# Side-chain preferences of a nanobody against a putative Se/S carrier protein

## The starting design and its site

The starting design was a 117-residue nanobody (VHH) modelled against a putative Se/S carrier protein-like domain-containing protein from Bacillota. Structures and binding effects alike were computed, not measured, with each outcome reflecting how a model judged the interface.

Target sequence: MRPKKLQCVVTFQTTTEAMTFEKVAKAAGLSGRIIPLPRAIAAGCGLAWKEDPKYRVLLERLINEHNLVYNKIYELVI

Starting design: EVQLVESGGGLVQPGRSLTLSCAASGSTLYGLLPGWYRQAPGKQRELVAAIARSLTGYADSVKGRFTISRDNAKNSIYLQMNSLRPEDTALYYCARPVSPYTPEFYWGQGTQVTVSS

Predicted starting complex, target first:
């Protein structure tokens, strides 16, 4: 059983948004991954992107540079 | 064993520049999110800059003044620090995740940067 810890969680309205986000993030070399949407969040799509909070500066740069579409970024213990 | 060795710190006047270097041995830095961190007295260690395969990111306090770069052939990263301010005074560390899957980092011993007016 893995200990829970604070994570950045990016949510999406559509599966297409999530898959596009994953493709671009992996190509850029970010270490996050797609996860099932945490139950604490009500959003349009059942997938989210999880990232270590220390890399939020890279995540924000990725979003801006590639004009990625997403719903919201949360910081949650999961 | 992975080792990270920082160099380039020193005492400088405000407005001057320094270049920090970090040479890694025992494993590559490429693709593993190496970065520069700093810790000022009485403060928590904070990320200054990080470099992924095709992307760089900076703390807001250093944007436009500091530039991270990488030389894969030398297995090294650099931090060009321009327009230094007294609030940049800190112990600067080079660090890299142990693996993509763990929260542990390899850390260097740090190099002191002191900016005094």
């Amino acid at each position: 059983m893995r200990p829970k810890k604070l994570q950045c969680v990016v949510t999406f309205q559509t599966t297409t948004e999530a898959m596009t986000f994953e493709k671009v993030a992996k190509a850029a070399g970010l270490s996050g991954r797609i996860i099932p949407l945490p139950r604490a969040i009500a959003a349009g799509c059942g997938l989210a992107w999880k990232e270590d909070p220390k890399y939020r500066v890279l995540l924000e740069r990725l979003i801006n540079e590639h004009n990625l579409v997403y719903n919201k970024i949360y910081e949650l213990v999961i | 064993e992975v080792q990270l060795v920082e160099s380039g710190g020193g005492l400088v006047q405000p407005g001057r520049s320094l270049t920090l270097s970090c040479a890694a041995s025992g494993s590559t830095l490429y693709g593993l999110l190496p970065g520069w961190y700093r810790q000022a007295p009485g403060k928590q260690r904070e990320l200054v800059a990080a470099i992924a395969r095709s992307l760089t990111g900076y703390a807001d306090s250093v944007k436009g003044r500091f530039t991270i770069s990488r030389d894969n052939a030398k297995n090294s990263i650099y931090l060009q620090m321009n327009s230094l301010r007294p609030e940049d005074t800190a112990l600067y560390y080079c660090a890299r995740p142990v693996s993509p899957y763990t929260p542990e980092f390899y850390w260097g011993q740090g190099t002191q940067v002191t900016v005094s007016s």

Numbering runs sequentially along each chain, without an antibody scheme. Residues belong to the binder unless marked as the target's.

CDR2 made most of the starting contacts. A52 lay against target G29, R53 hydrogen-bonded to the backbone of target K26, and the backbones of R53 and S54 both bonded to that of target A28. Along a neighbouring helix, A50 touched target L58, L55 rested on target L58, R61 and L62, and the T56 backbone bonded to target R61. Outside CDR2, L33 in CDR1 met target Y55, and F105 in CDR3 leaned on target K54.

Each variant was built on, and compared with, the best design up to that point, called the template.

## CDR2 and its flanking loops

Variant 1 combined A52D in CDR2 with P103T in CDR3, and the template was predicted to remain by far the better binder. A52 had fitted against target G29, while P103 only grazed target K5. The variant could not be placed reliably on the target. A charged aspartate may fit poorly so close to the target's backbone, though the two substitutions were not tested apart.

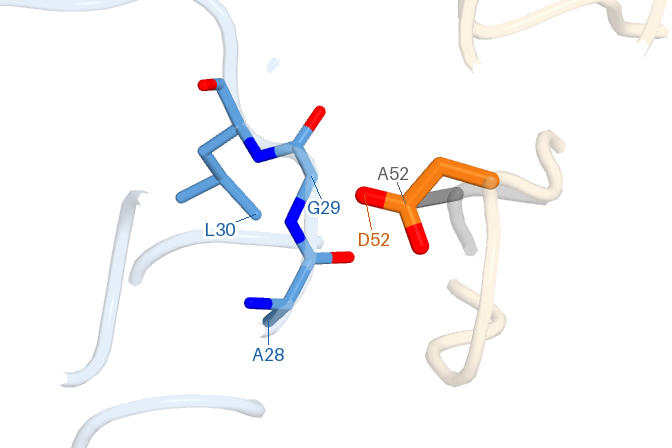
A52D laid onto the template's pose near target A28, G29 and L30, with the old side chain gray, the new one orange and target residues blue. Here and below, any dashes link polar atoms that lie close in one sampled model; the text follows the consensus of the predictions, so the two can differ.

Variant 2 carried A50W and T56V, both in CDR2, and its computed affinity was far lower than the template's. A50 had touched target L58, and T56 had bonded to target R61 through its backbone. No dependable pose emerged. Valine retains the same backbone groups, so crowding by the much larger tryptophan seemed the likelier cause.

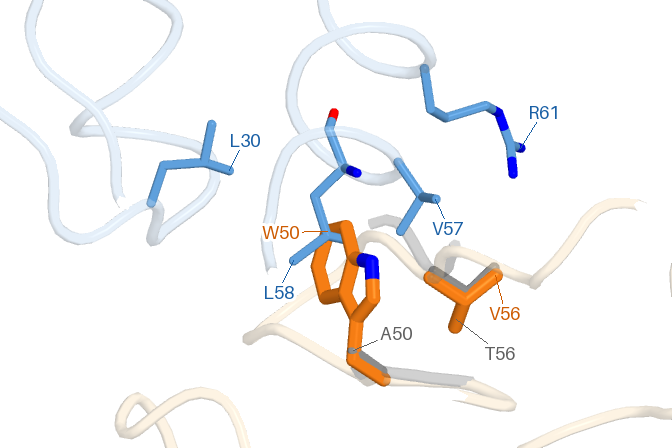
A50W and T56V overlaid on the template's pose, with target L30, V57, L58 and R61.

Variant 3 made S54K and L55R in CDR2: a much worse binder, by prediction. S54 had bonded to the backbone of target A28, and L55 had covered a largely nonpolar patch that included target R61. The new contacts were uncertain, but two added positive charges near that arginine, one replacing a hydrophobic side chain, were plausibly a poor match.

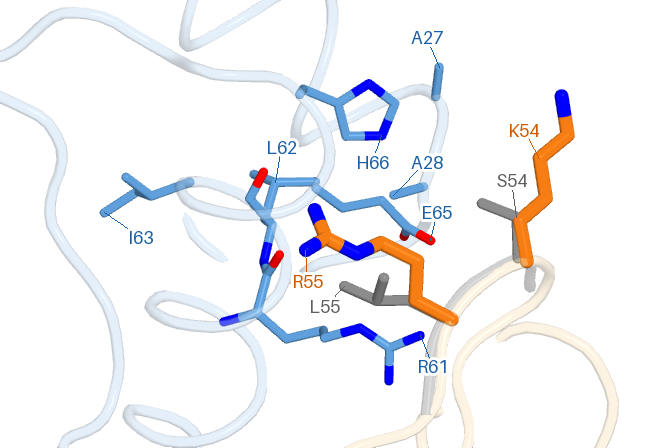
S54K and L55R set on the template's pose, with target A27, A28, R61, L62 and E65 among the residues drawn.

For variant 4, with L33I in CDR1 and P103R in CDR3, the modelled interface was better than the template's. I33 kept the contact with target Y55 and added target L30 and L58, suggesting that its branching suited this hydrophobic patch. Where proline had merely brushed target K5, R103 lay against target K5 and D52, formed a salt bridge with that aspartate, and hydrogen-bonded to target Q7 and the backbone of target L6. The like charge on target K5 was apparently tolerated. Both substitutions added contacts, so neither could take sole credit, and both entered the template.

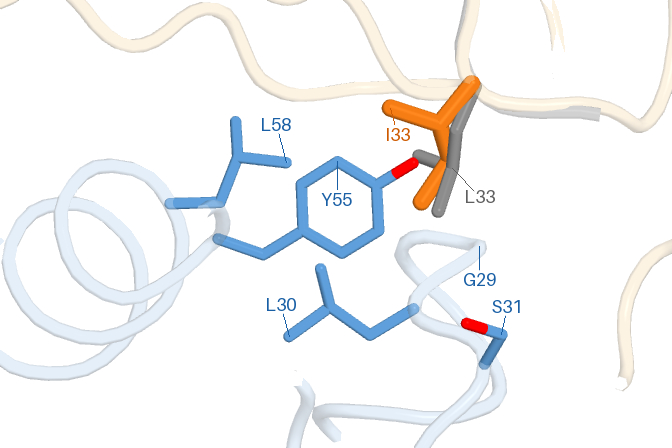
L33I beside target G29, L30, S31, Y55 and L58.

## Polar contacts at positions 103 and 53

Variant 5, bearing T56V and R103Y, was predicted to stick to the target less well than the template. T56 by now only skimmed target L58 and R61, and valine did the same. Y103 still touched target K5 and D52 and bonded to target Q7, but the salt bridge and the bond to target L6 were gone. L55 also lost contact with target A28. The result suggested that a neutral ring could only partly replace arginine beside an aspartate.

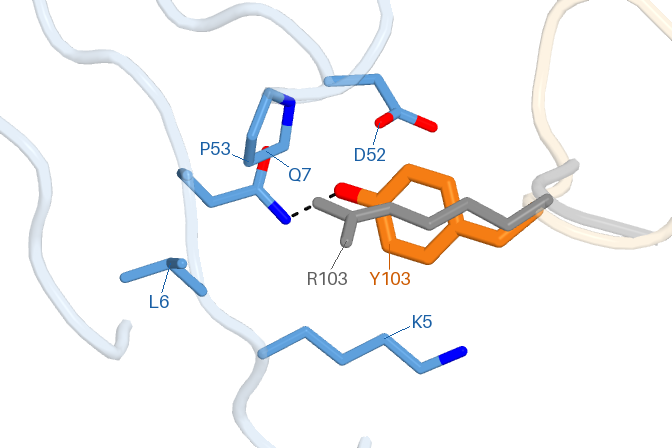
R103Y with target K5, L6, Q7, D52 and P53.

With R53K in CDR2 and E104Y in CDR3, variant 6 was expected to leave the template the better binder. In the template, R53 bonded to the backbones of target K26 and A27 and lay against target G29. K53 kept only the main-chain bond to target A28, perhaps because lysine lacks arginine's broad array of hydrogen-bond donors. Position 104 made no lasting contact with either side chain. Elsewhere, framework residue Y37 left target K54, and R103 lost its bonds to target L6 and Q7.

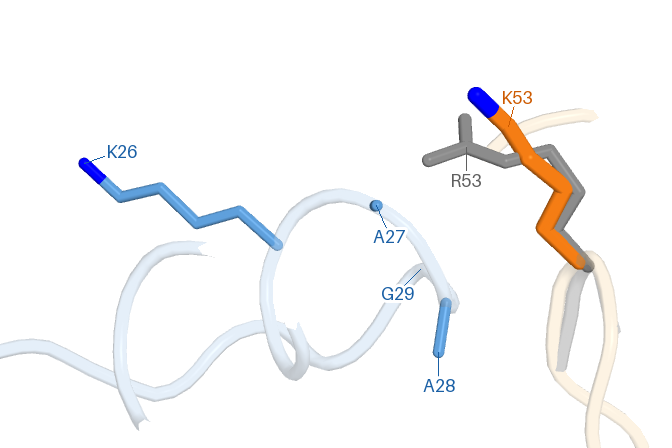
R53K next to target K26, A27, A28 and G29.

## Packing across the three CDRs

Variant 7 paired I33P in CDR1 with Y58R in CDR2, and its modelled affinity fell far below the template's. I33 had nestled among target L30, Y55 and L58, whereas Y58 scarcely reached target V57. The variant had no trustworthy placement. Proline may have disturbed both that packing and the local backbone, although the arginine could also have contributed.

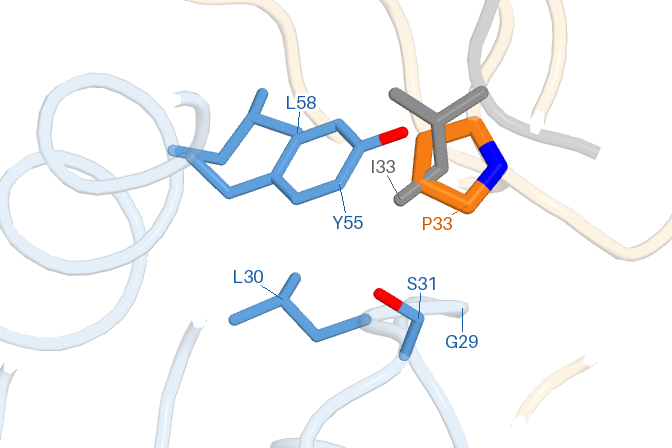
I33P with target G29, L30, S31, Y55 and L58.

Variant 8 introduced R53G and L55I in CDR2: a far weaker predicted binder. Glycine removed the side chain that had reached target K26 and A27, while isoleucine reshaped a residue touching target A28, L30, L58, R61 and L62. The pose was unresolved. Losing the arginine was the more drastic chemical change, but this pair alone could not assign the cause.

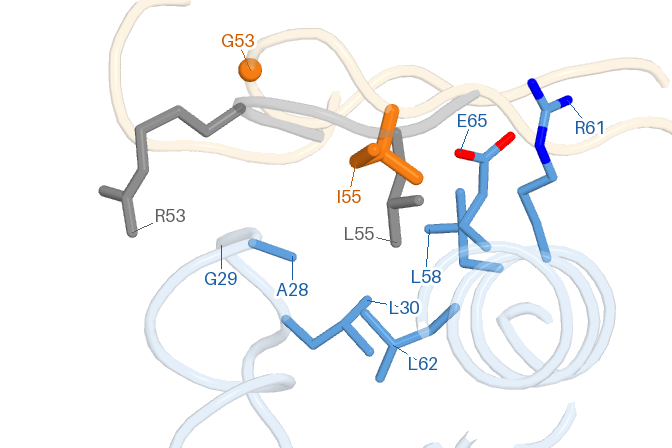
R53G and L55I laid onto the template's pose, with target A28, G29, L30, L58, R61, L62 and E65.

For variant 9, with A52H and R103S, the computed interface was much poorer than the template's, and no reliable arrangement was found. Histidine may have been too large for the place alanine occupied against target G29. Serine, short and neutral, could not reproduce the salt bridge from R103 to target D52. Either change might have accounted for the drop.

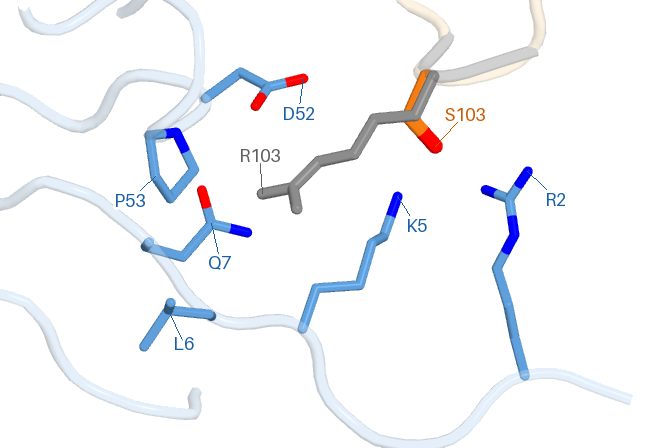
R103S overlaid on the template's pose, near target R2, K5, L6, Q7, D52 and P53.

Variant 10, bearing R53G and F105I, was predicted to hold the target far more weakly than the template. It removed the arginine that bonded to target K26 and A27, along with the CDR3 ring that rested on target K54. With two loops altered and no credible pose, the effects could not be separated.

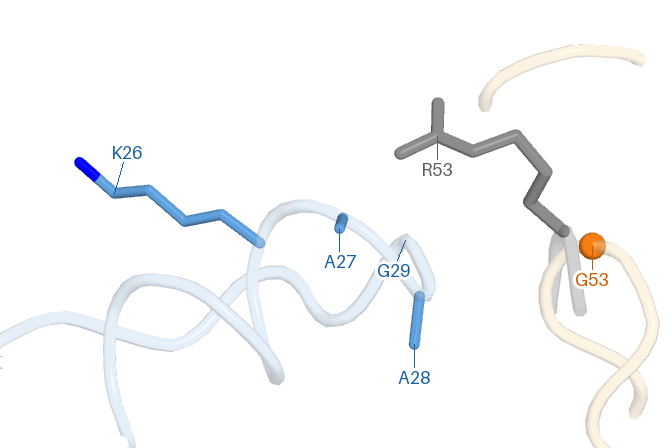
R53G set on the template's pose, beside target K26, A27, A28 and G29.

With A50Y and A59W in CDR2, variant 11 was expected to trail the template by a wide margin. A50 had sat against target L58, while A59 had no consistent partner. The variant's position on the target was uncertain. As with tryptophan earlier, an aromatic ring at position 50 may have lacked room, though an indirect effect of W59 remained possible.

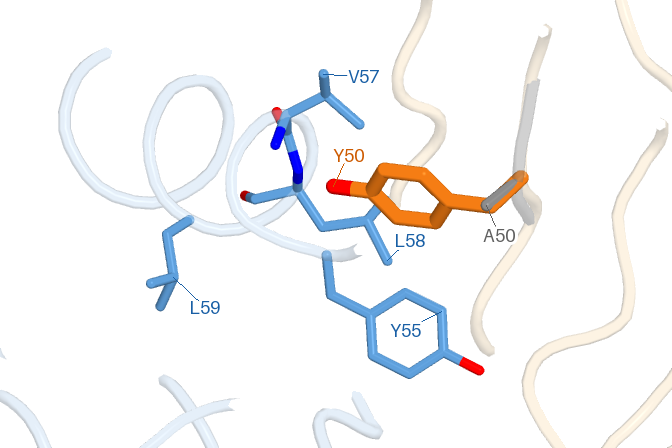
A50Y laid onto the template's pose, with target Y55, V57, L58 and L59.

Variant 12 changed two CDR2 neighbours, A52S and R53Y, and its predicted affinity was far lower than the template's. Both original residues had touched target G29, and no convincing pose survived the change. Tyrosine probably could not copy arginine's hydrogen bonds, and even serine's small hydroxyl may have been unwelcome at position 52.

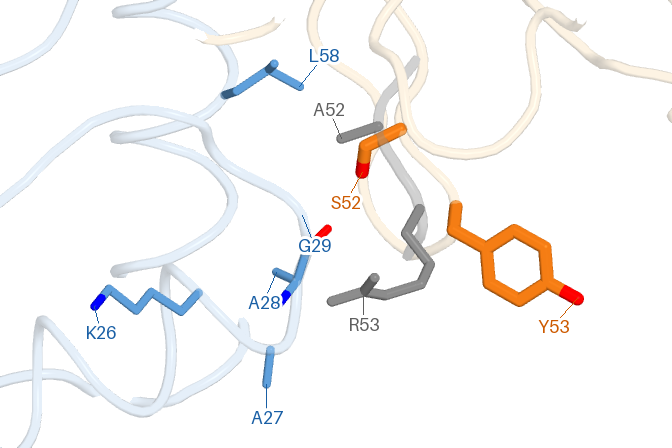
A52S and R53Y overlaid on the template's pose, with target K26, A27, A28, G29 and L58.

Variant 13 made T56F in CDR2 and P100S in CDR3: a much worse binder in the calculation. T56 had only light contact with target L58 and R61, as had P100 with target S31, and the variant could not be positioned with confidence. Such slight contacts did not explain so large a loss. Added bulk or a looser CDR3 was a possible cause.

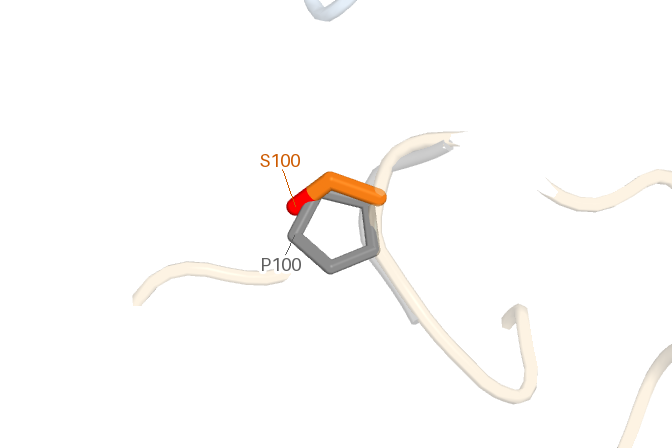
P100S set on the template's pose, with no target residue near enough to be drawn.

## CDR2 along the target helices

For variant 14, with Y30S in CDR1 and L55I in CDR2, the predicted interface was better than the template's. Position 30 had no stable target contact before or after. I55 stayed on target A28, R61 and L62 but gave up target L30 and L58, so the contacts offered no clear reason for the gain. The result did show that isoleucine could be accommodated, pointing toward R53G as the problem in variant 8. Both substitutions were carried forward.

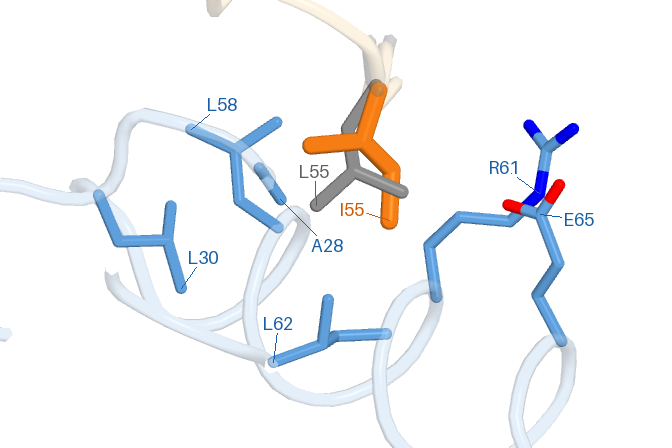
L55I among target A28, L30, L58, R61, L62 and E65.

Variant 15, bearing R53G and T56I, was modelled as sticking far less well than this new template. Glycine again removed the side chain that bonded to target K26 and A27, and isoleucine replaced a small polar residue at the edge of target L58 and R61. No dependable pose resulted, as in the earlier pairs containing R53G.

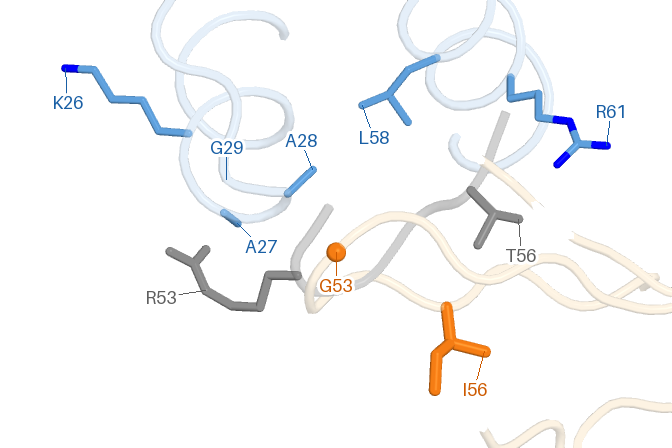
R53G and T56I with target K26, A27, A28, G29, L58 and R61.

## CDR3 and the CDR2 backbone contacts

With Y101D and F105L in CDR3, variant 16 was predicted to outperform the template. Neither residue at position 101 engaged the target steadily. L105 rested on target K54 as phenylalanine had, and A50 gained a contact with target Y55. An aromatic ring thus seemed unnecessary against the lysine's hydrocarbon stem, although the gain could not be assigned to either substitution. Both joined the template.

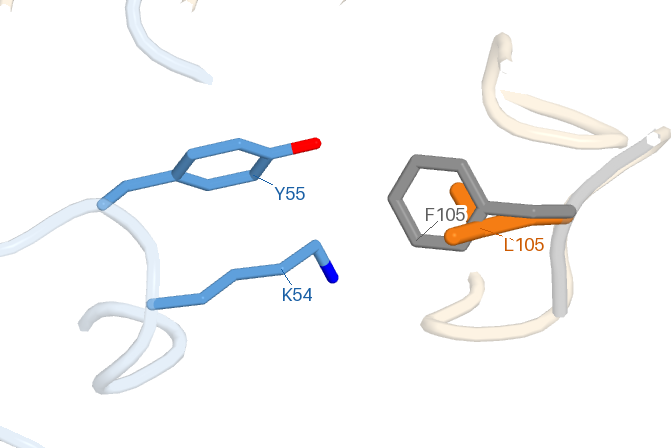
F105L beside target K54 and Y55.

Variant 17 carried S54G and R103T, and its computed affinity was lower than the template's. G54 preserved the backbone bond to target A28. T103 touched target D52 and bonded through its backbone to target K54, but lacked the salt bridge and the bonds to target L6 and Q7. I55 picked up target E65, while A50 lost target Y55. As in variant 5, the missing arginine contacts were the likeliest explanation.

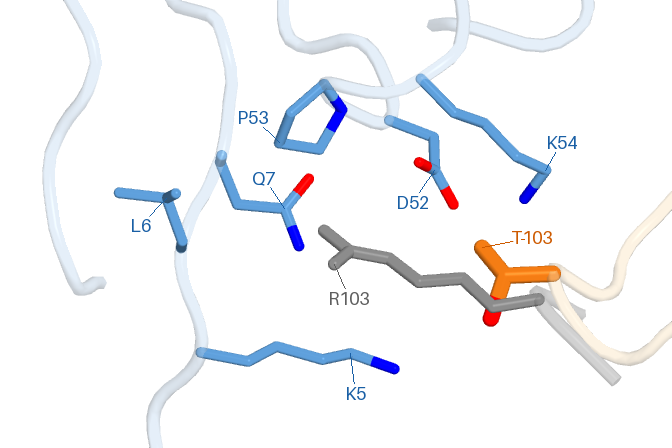
R103T with target K5, L6, Q7, D52, P53 and K54.

Variant 18 combined R53G with E104D: a worse predicted binder. This time the pose held, and G53 retained the main-chain bond to target A28 while losing target K26, A27 and G29. Position 104 still had no regular partner, and A50 lost target Y55. The pattern echoed the lysine variant and supported a role for the arginine side chain itself.

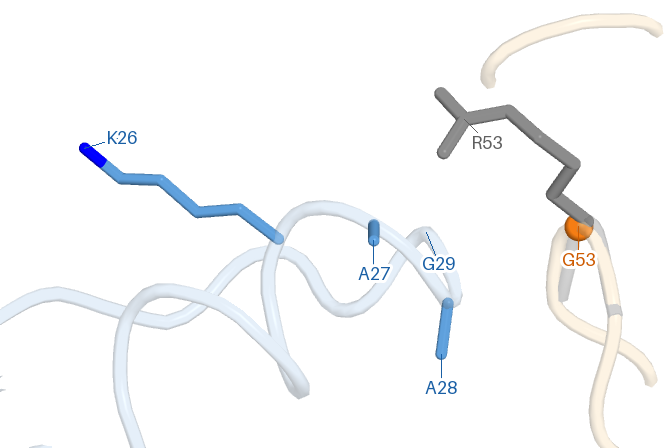
R53G next to target K26, A27, A28 and G29.

## The interface as a whole

The best design was variant 16, which carried Y30S, L33I, L55I, Y101D, P103R and F105L. It was predicted to bind far better than the starting design, and its interface was modelled with confidence.

Final design: EVQLVESGGGLVQPGRSLTLSCAASGSTLSGLIPGWYRQAPGKQRELVAAIARSITGYADSVKGRFTISRDNAKNSIYLQMNSLRPEDTALYYCARPVSPDTRELYWGQGTQVTVSS

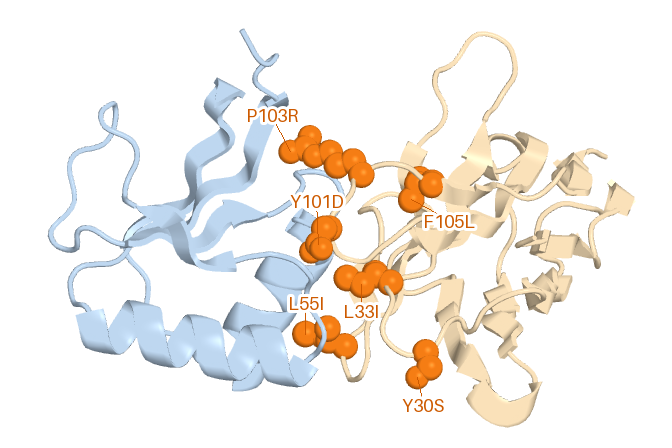
The whole final complex, with the target pale blue, the binder pale orange and side chains that differ from the start shown as orange spheres.

The predictions favored two arginines flanking a hydrophobic centre. R53 bonded to the backbone of target K26 and A27 at a helix end, supported by main-chain bonds from positions 53 and 54 to target A28. R103 paired with target D52 and bonded to target L6 and Q7. Every variant that replaced either arginine fared worse, though each also carried a second substitution.

For packing, the favored designs used medium-sized aliphatic side chains: I33 against target L30, Y55 and L58, I55 against target A28, R61 and L62, and L105 against target K54, which framework residues Y37 and L47 also touched. They kept alanine at positions 50 and 52, close to target L58 and G29 respectively, and threonine at 56, which hydrogen-bonded to target R61 in the final model. S30 and D101 had no evident contact role.

On the evidence of these paired substitutions, the predictions argued against aromatic bulk at 50 or 56, anything larger than alanine at 52, proline at 33, added positive charge across 54 and 55, and giving up either arginine.